# Nanobody variants against a hemerythrin-like protein

The target is a hemerythrin-like metal-binding domain-containing protein from Gammaproteobacteria.

Target sequence: MPLMDWSDAYQLGLPLMDDTHQEFVALVNKTHDANNADFKVLFTELLTHTQAHFDKENQLMVATKFPALGEHQAEHQRVINELKQFKQRVDKGMISFGRAYIKDRLPEWFALHTKTMDSALAVHLQRVNYSA

Starting nanobody, numbered sequentially like the target: QVQLQESGGGLVQTGGSLRLSCKASGRTSSIFAMAWSRQAPGKQREFVASIFKLSGITYYSGSVKGRFTVSRDNAKETVYLQMNDLKPEDSAVYYCAAEAPGSDDDSSGLYDYWGRGTQVTVSS

Co-folded model of the target and the binder:
């Protein structure tokens, strides 16, 4: 049974966001299940994927003048900083800290962030008729 | 089961260009990313570039960034590696690789499937 199940509850109705979120879930599950050596590499892949995803959303929020831009960007920055700090620990061989983060923190954050902040952004993008 | 087949390798002069292709067949719905790695004689295999199937997010090694471009055609289940401004140190066997969700505990490393490789030789 995977750590995270992709479900209709995560879908926002925008392939731009939904595709990246599906990949995020798959990558979190793969990282969770990996042996220690693969875990280090997969954690880095997860960070790289997440950074690119947040950069794209930040660009969209700026381009469309999303009203909650500041709050949303701040949350993206907080999560990226968190991932970078856990990556440093994982790179030093402290794998258990990374595993706890993947298992306990990241899924809870993703579920809440998707239902709240990303949902608001998706509604905004649909309202301004954005399709890119 | 996924099979990967590379093509497009060959001999090219320094400064030249070459385009590699990798076609995936079989149970390709399980793949979420594809990548290129390379191995020169006497060296360890090294990462070159990757692309995620759904989002199109790309990643490049520092040694090829700005010169190589990875792209995809999902309808053909094919990824490409456009290699520009080729240098003798780019000479290697180039391998296509694919990453699937981690349901197989026997997987080692990041990539679950590998192609047979295609030779790229850059002459000075």
């Amino acid at each position: 049974m995977p750590l995270m199940d992709w479900s209709d509850a995560y879908q926002l109705g925008l392939p731009l966001m939904d595709d990246t979120h599906q990949e995020f879930v798959a990558l979190v599950n793969k990282t969770h299940d990996a042996n220690n050596a693969d875990f280090k590499v997969l954690f880095t892949e997860l960070l790289t994927h997440t950074q690119a995803h947040f950069d794209k959303e930040n660009q969209l929020m700026v381009a469309t003048k999303f009203p909650a831009l500041g709050e949303h960007q701040a949350e993206h920055q907080r999560v990226i900083n968190e991932l970078k700090q856990f990556k440093q620990r994982v790179d030093k061989g402290m794998i258990s800290f990374g595993r706890a983060y993947i298992k306990d923190r990241l899924p809870e954050w993703f579920a809440l962030h998707t239902k709240t902040m990303d949902s608001a952004l998706a509604v905004h993008l649909q309202r301004v008729n954005y399709s890119a | 089961q996924v099979q990967l087949q590379e093509s497009g390798g060959g001999l090219v002069q320094t400064g030249g260009s070459l385009r590699l292709s990798c076609k995936a067949s079989g149970r390709t719905s399980s793949i979420f990313a594809m990548a290129w790695s390379r191995q020169a004689p006497g060296k360890q295999r090294e990462f070159v570039a990757s692309i995620f199937k759904l989002s199109g997010i790309t990643y490049y090694s520092g040694s090829v960034k700005g010169r190589f471009t990875v792209s995809r055609d999902n309808a053909k289940e094919t990824v490409y590696l456009q290699m520009n401004d080729l240098k003798p140190e780019d000479s290697a066997v180039y391998y296509c690789a694919a990453e699937a969700p981690g349901s197989d505990d026997d997987s080692s490393g990041l990539y679950d499937y590998w192609g047979r490789g295609t030779q790229v030789t850059v002459s000075s």

Every structure and outcome here is a computed prediction, not a measurement.

## S55D

Does S55D compromise binding to the target?

Prediction: Yes, severely. In the starting design, our baseline, the binder's S55 in CDR2 hydrogen-bonds to target E23 through both backbone and side chain. Aspartate would put a negative charge beside that glutamate, and the variant cannot be placed reliably.

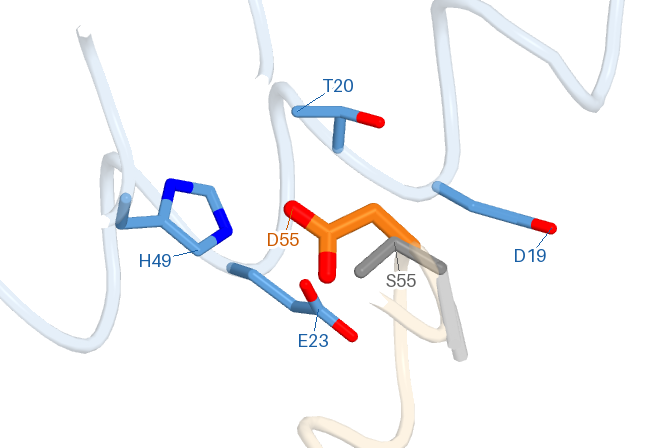
S55D laid onto the baseline pose near target D19, T20, E23 and H49, with the old side chain gray, the new one orange and target residues blue. These views use one predicted model apiece and draw its polar contacts as dashes; the text goes by what most predictions agree on, which may be fewer bonds.

## S55Y

Should the S55Y variant bind worse than the baseline?

Prediction: Yes, far worse. Tyrosine keeps a hydroxyl but carries it on a large ring, and no dependable complex emerges. Serine's bonding to target E23 probably requires a short side chain.

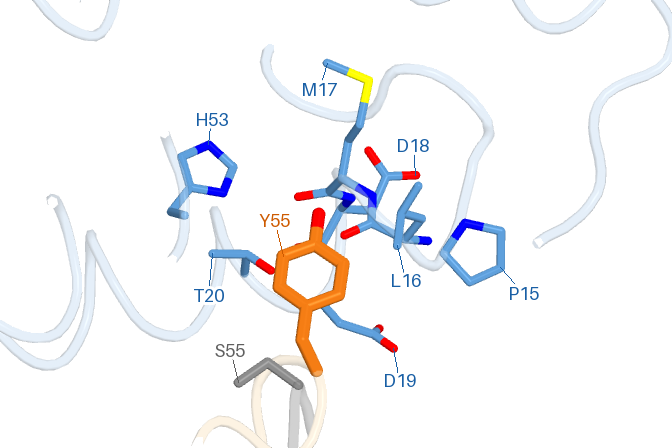
S55Y overlaid on the baseline pose, near target D19, T20 and H53.

## Y59W

How does Y59W affect the bound state?

Prediction: It is essentially unaltered. The binder's Y59, in CDR2, rests against target T48. Tryptophan keeps that contact and also reaches target E45, with no apparent benefit, so the baseline stays.

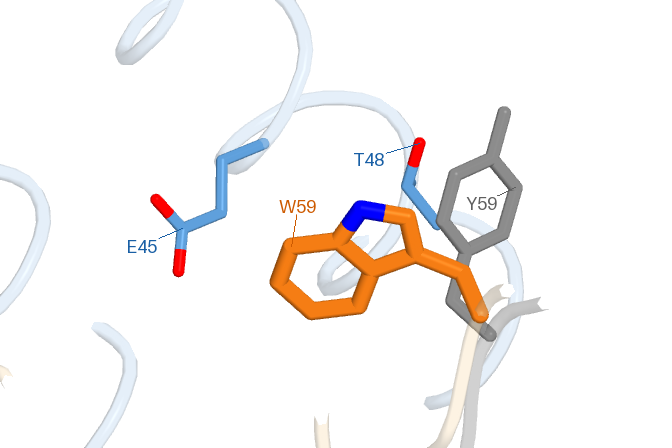
Y59W with target E45 and T48.

## S108T

What would you expect from S108T?

Prediction: Roughly unchanged binding. The binder's S108, in CDR3, only grazes target D38, and threonine makes no lasting contact. The position seems peripheral, and serine stays.

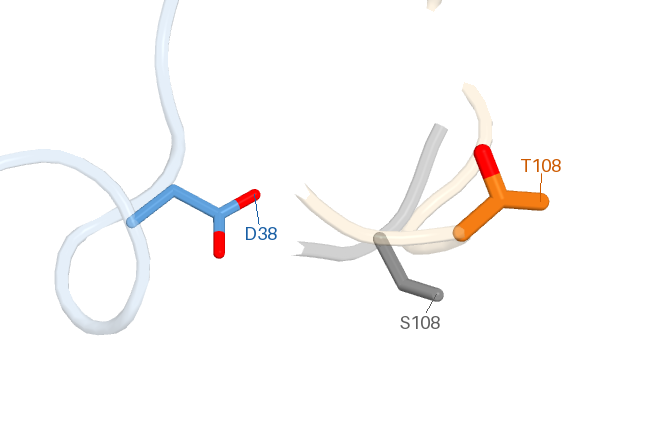
S108T with target D38.

## Y59D

What is the expected effect of Y59D on binding?

Prediction: It should enhance binding, and Y59D joins the baseline. Aspartate touches target T48 just as tyrosine did, so the contacts do not explain the gain. Together with the tryptophan result, this suggests that an aromatic ring is unnecessary here.

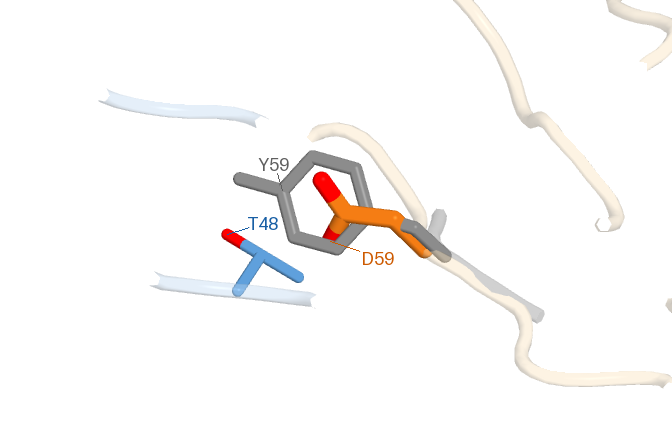
Y59D with target T48.

## K53S

Does K53S compromise binding?

Prediction: Yes, binding weakens. The binder's K53, in CDR2, only brushes target E23. Serine makes a backbone hydrogen bond to target E45, but the nanobody sits differently. Lysine's charge may help hold the original arrangement on this acidic surface, and it stays.

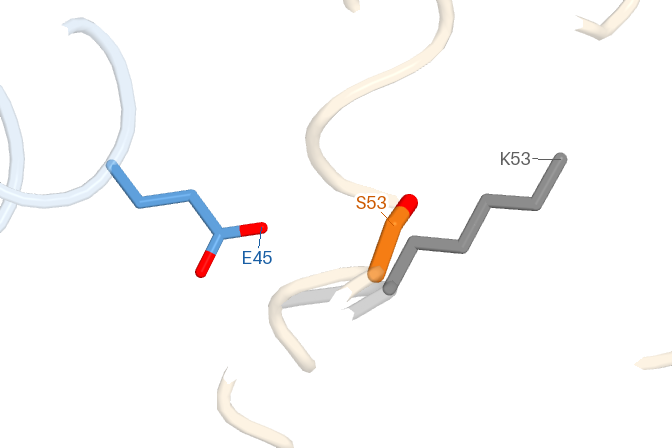
K53S with target E45, the old binder laid onto the new pose.

## F52Y

Should the F52Y variant bind worse than the baseline?

Prediction: Yes, much worse. The binder's F52, in CDR2, nestles among target E23, L27, E45 and H49. Tyrosine adds only a hydroxyl, yet its complex is uncertain. The site may lack room for that group, or a partner to offset the cost of burying it.

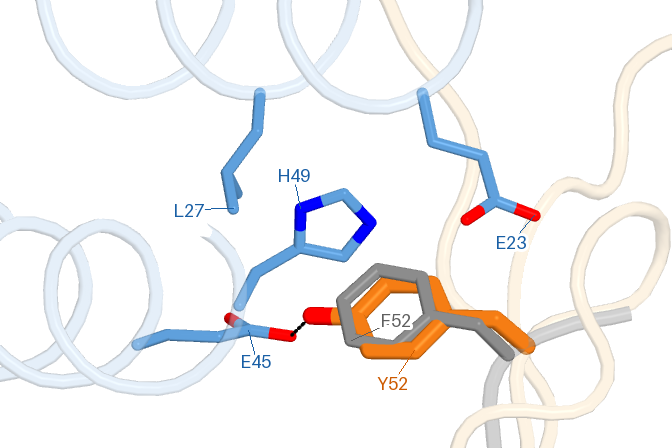
F52Y with target E23, L27, E45 and H49.

## S55K

How does S55K affect the bound state?

Prediction: It is strongly destabilised. Lysine might seem a natural partner for target E23, but serine's hydrogen bonds give way to no convincing arrangement. Acidic, aromatic and basic replacements all fare badly, which points to size and bonding geometry more than charge.

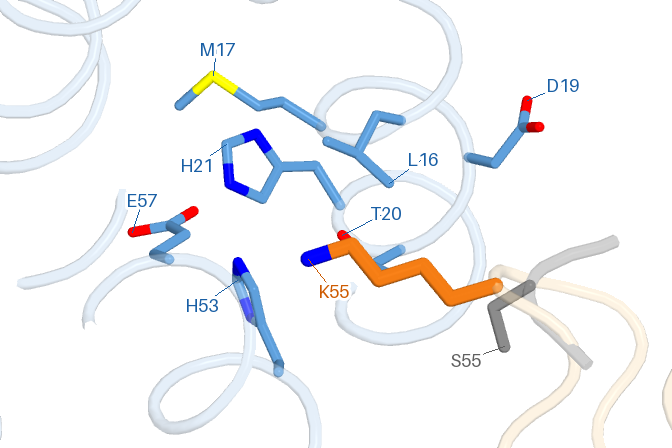
S55K overlaid on the baseline pose, near target D19, T20, H53 and E57.

## L54S

What would you expect from L54S?

Prediction: Much weaker binding. The binder's L54, in CDR2, lies against target D19 and E23, and its backbone hydrogen-bonds to E23. With serine, the placement becomes unreliable. Leucine's bulk probably covers the nonpolar parts of those acidic side chains and steadies the backbone bond.

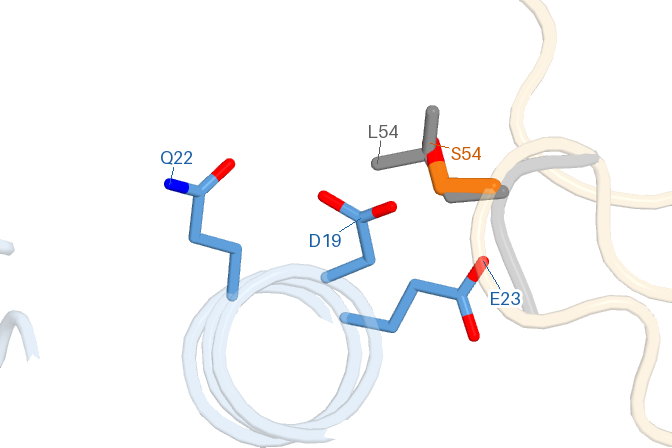
L54S with target D19, Q22 and E23.

## F52R

What is the expected effect of F52R on binding?

Prediction: It should diminish binding sharply. Arginine could in principle pair with target E23 or E45, but no trustworthy complex results. The phenyl ring's fit against target L27 and H49 seems to matter more than charge pairing.

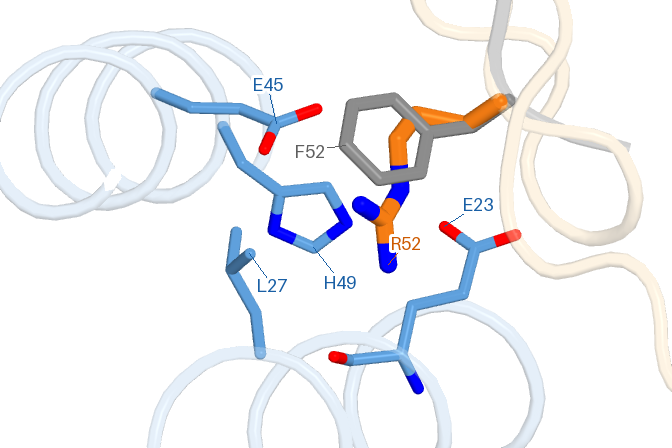
F52R overlaid on the baseline pose, with target E23, L27, E45 and H49.

## P101R

Does P101R compromise binding?

Prediction: No, it strengthens it, and P101R joins Y59D in the baseline. The binder's P101, in CDR3, has no persistent contact, whereas arginine reaches target A26. Its neighbour A100 loses a backbone hydrogen bond to target K30. The added contact, or a loop freed from proline's rigidity, may outweigh that loss.

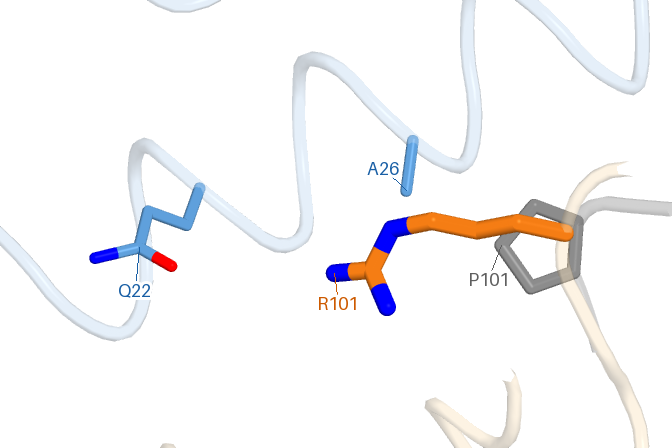
P101R with target Q22 and A26.

## F32V

Should the F32V variant bind worse than the baseline?

Prediction: Yes, worse. The binder's F32, in CDR1, spans target A26, L27 and K30, while valine reaches only A26. Covering this patch apparently takes a large hydrophobic side chain, so phenylalanine stays.

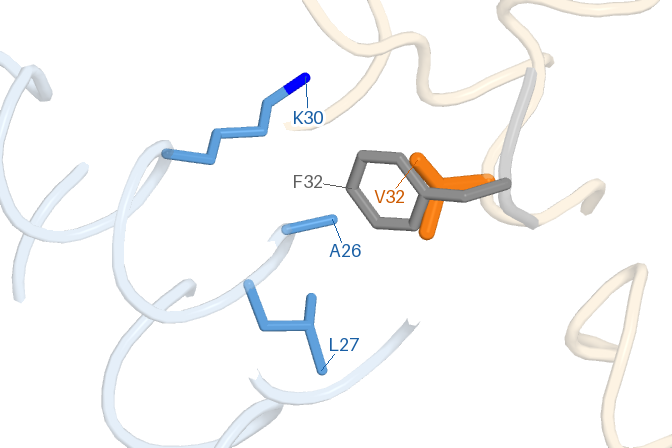
F32V with target A26, L27 and K30.

## F52K

How does F52K affect the bound state?

Prediction: It is greatly destabilised. Lysine replaces the flat ring between target E23, L27, E45 and H49 with a flexible, charged chain, and no credible complex forms in the model. As with tyrosine and arginine, a polar group seems to suit this site poorly.

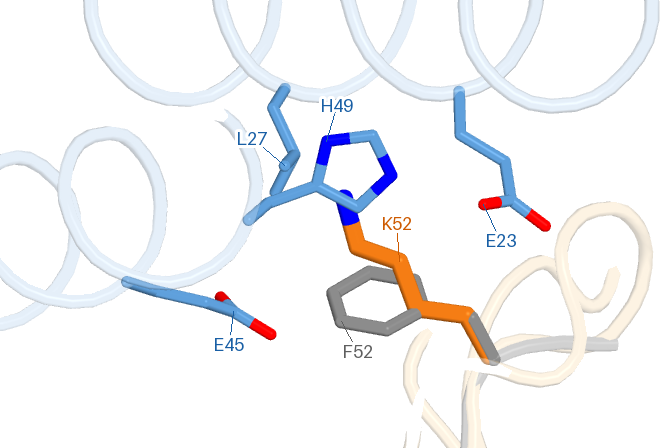
F52K overlaid on the baseline pose, with target E23, L27, E45 and H49.

## G109A

What would you expect from G109A?

Prediction: About the same binding. The backbone of the binder's G109, in CDR3, hydrogen-bonds to target D38. Alanine only skims D38, but the binder's S108 gains a backbone hydrogen bond to target N35. One bond may compensate for the other, and the baseline keeps glycine.

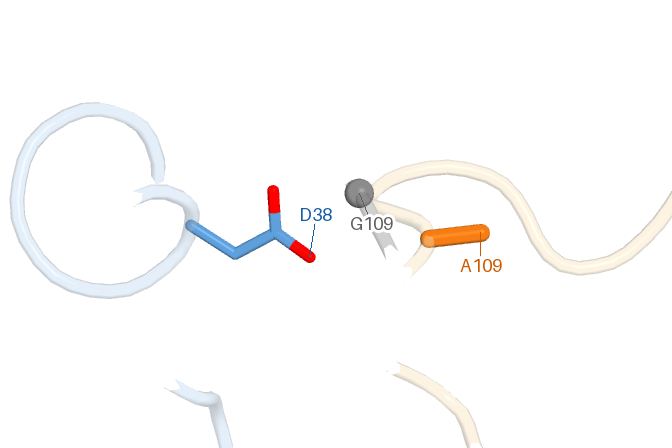
G109A with target D38, the old binder laid onto the new pose.

## E99I

What is the expected effect of E99I on binding?

Prediction: It should diminish binding greatly. The binder's E99, in CDR3, forms a salt bridge with target K30, though it also lies near the like charge of target E45. Isoleucine removes both attraction and repulsion, and leaves the placement in doubt. A nonpolar side chain may strand these target charges without a partner.

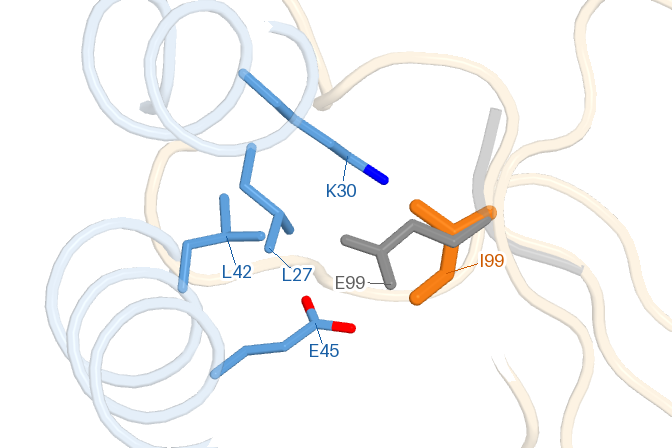
E99I overlaid on the baseline pose, with target L27, K30, L42 and E45.

## S103T

Does S103T compromise binding?

Prediction: No, binding is intact but no better. Neither serine nor threonine at this CDR3 position holds a contact with the target, so the extra methyl group probably matters little. The baseline is unchanged.

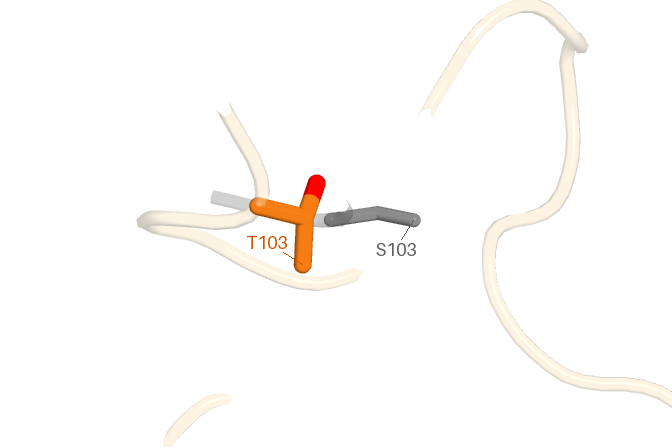
S103T, with no target residue close enough to draw.

## E99R

Should the E99R variant bind worse than the baseline?

Prediction: No, it should bind better, and E99R is carried forward. Arginine gives up glutamate's salt bridge with target K30 but lies along that lysine and forms a bridge with target E45, turning a repulsion into an attraction. Given the isoleucine result, the position seems to need a charged partner for one of the two.

Elsewhere in the binder, L110 gains contact with target D38 and loses its backbone hydrogen bond to target K30, while F52 no longer touches target E45.

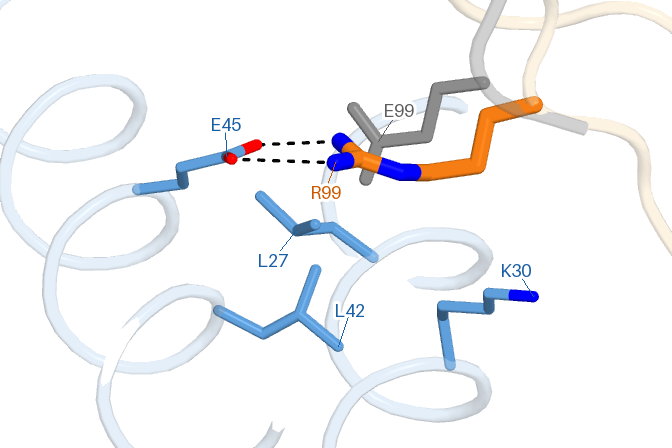
E99R with target L27, K30, L42 and E45.

## What this target wants from a binder

The best design combines Y59D, E99R and P101R. It has a confidently modelled interface and is predicted to bind far better than the starting nanobody.

Final sequence: QVQLQESGGGLVQTGGSLRLSCKASGRTSSIFAMAWSRQAPGKQREFVASIFKLSGITDYSGSVKGRFTVSRDNAKETVYLQMNDLKPEDSAVYYCAARARGSDDDSSGLYDYWGRGTQVTVSS

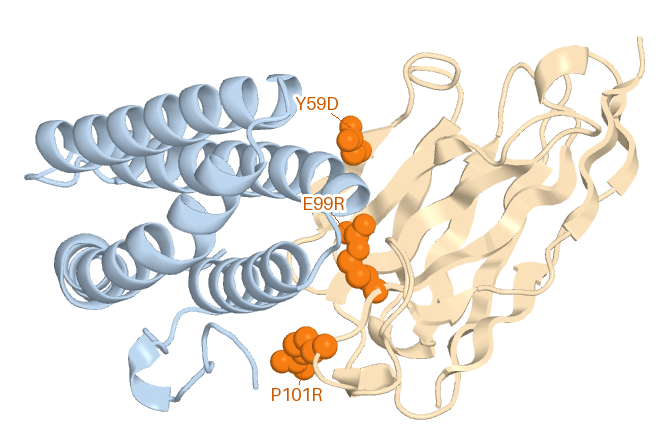
The final complex, with the target pale blue, the binder pale orange and the side chains that differ from the start as orange spheres.

Against this largely helical surface, the predictions favor keeping the binder's CDR2 core intact: phenylalanine at 52 against target E23, L27 and H49, leucine at 54 against target D19, Q22 and E23, and a small serine at 55 hydrogen-bonding to E23. Lysine is preferred to serine at 53, and aspartate to an aromatic ring at 59. In CDR1, position 32 needs a large hydrophobic side chain over target A26 and L27.

In CDR3, the predictions favor arginine at 99 to pair with target E45, and arginine at 101 to reach target A26. Conservative changes at 103, 108 and 109 make little difference. Three other binder residues contribute contacts but remain untested: I57 against target H49 and A52, L110 against target D38, V41 and L42, and D112 in a salt bridge with target K30.

The modelled results argue against polar groups at binder position 52, larger or charged residues at 55, small ones at 32 or 54, and a nonpolar residue at 99. An acidic surface does not welcome positive charge everywhere: it is predicted to help at 99 and 101, but to be very costly at 52 and 55.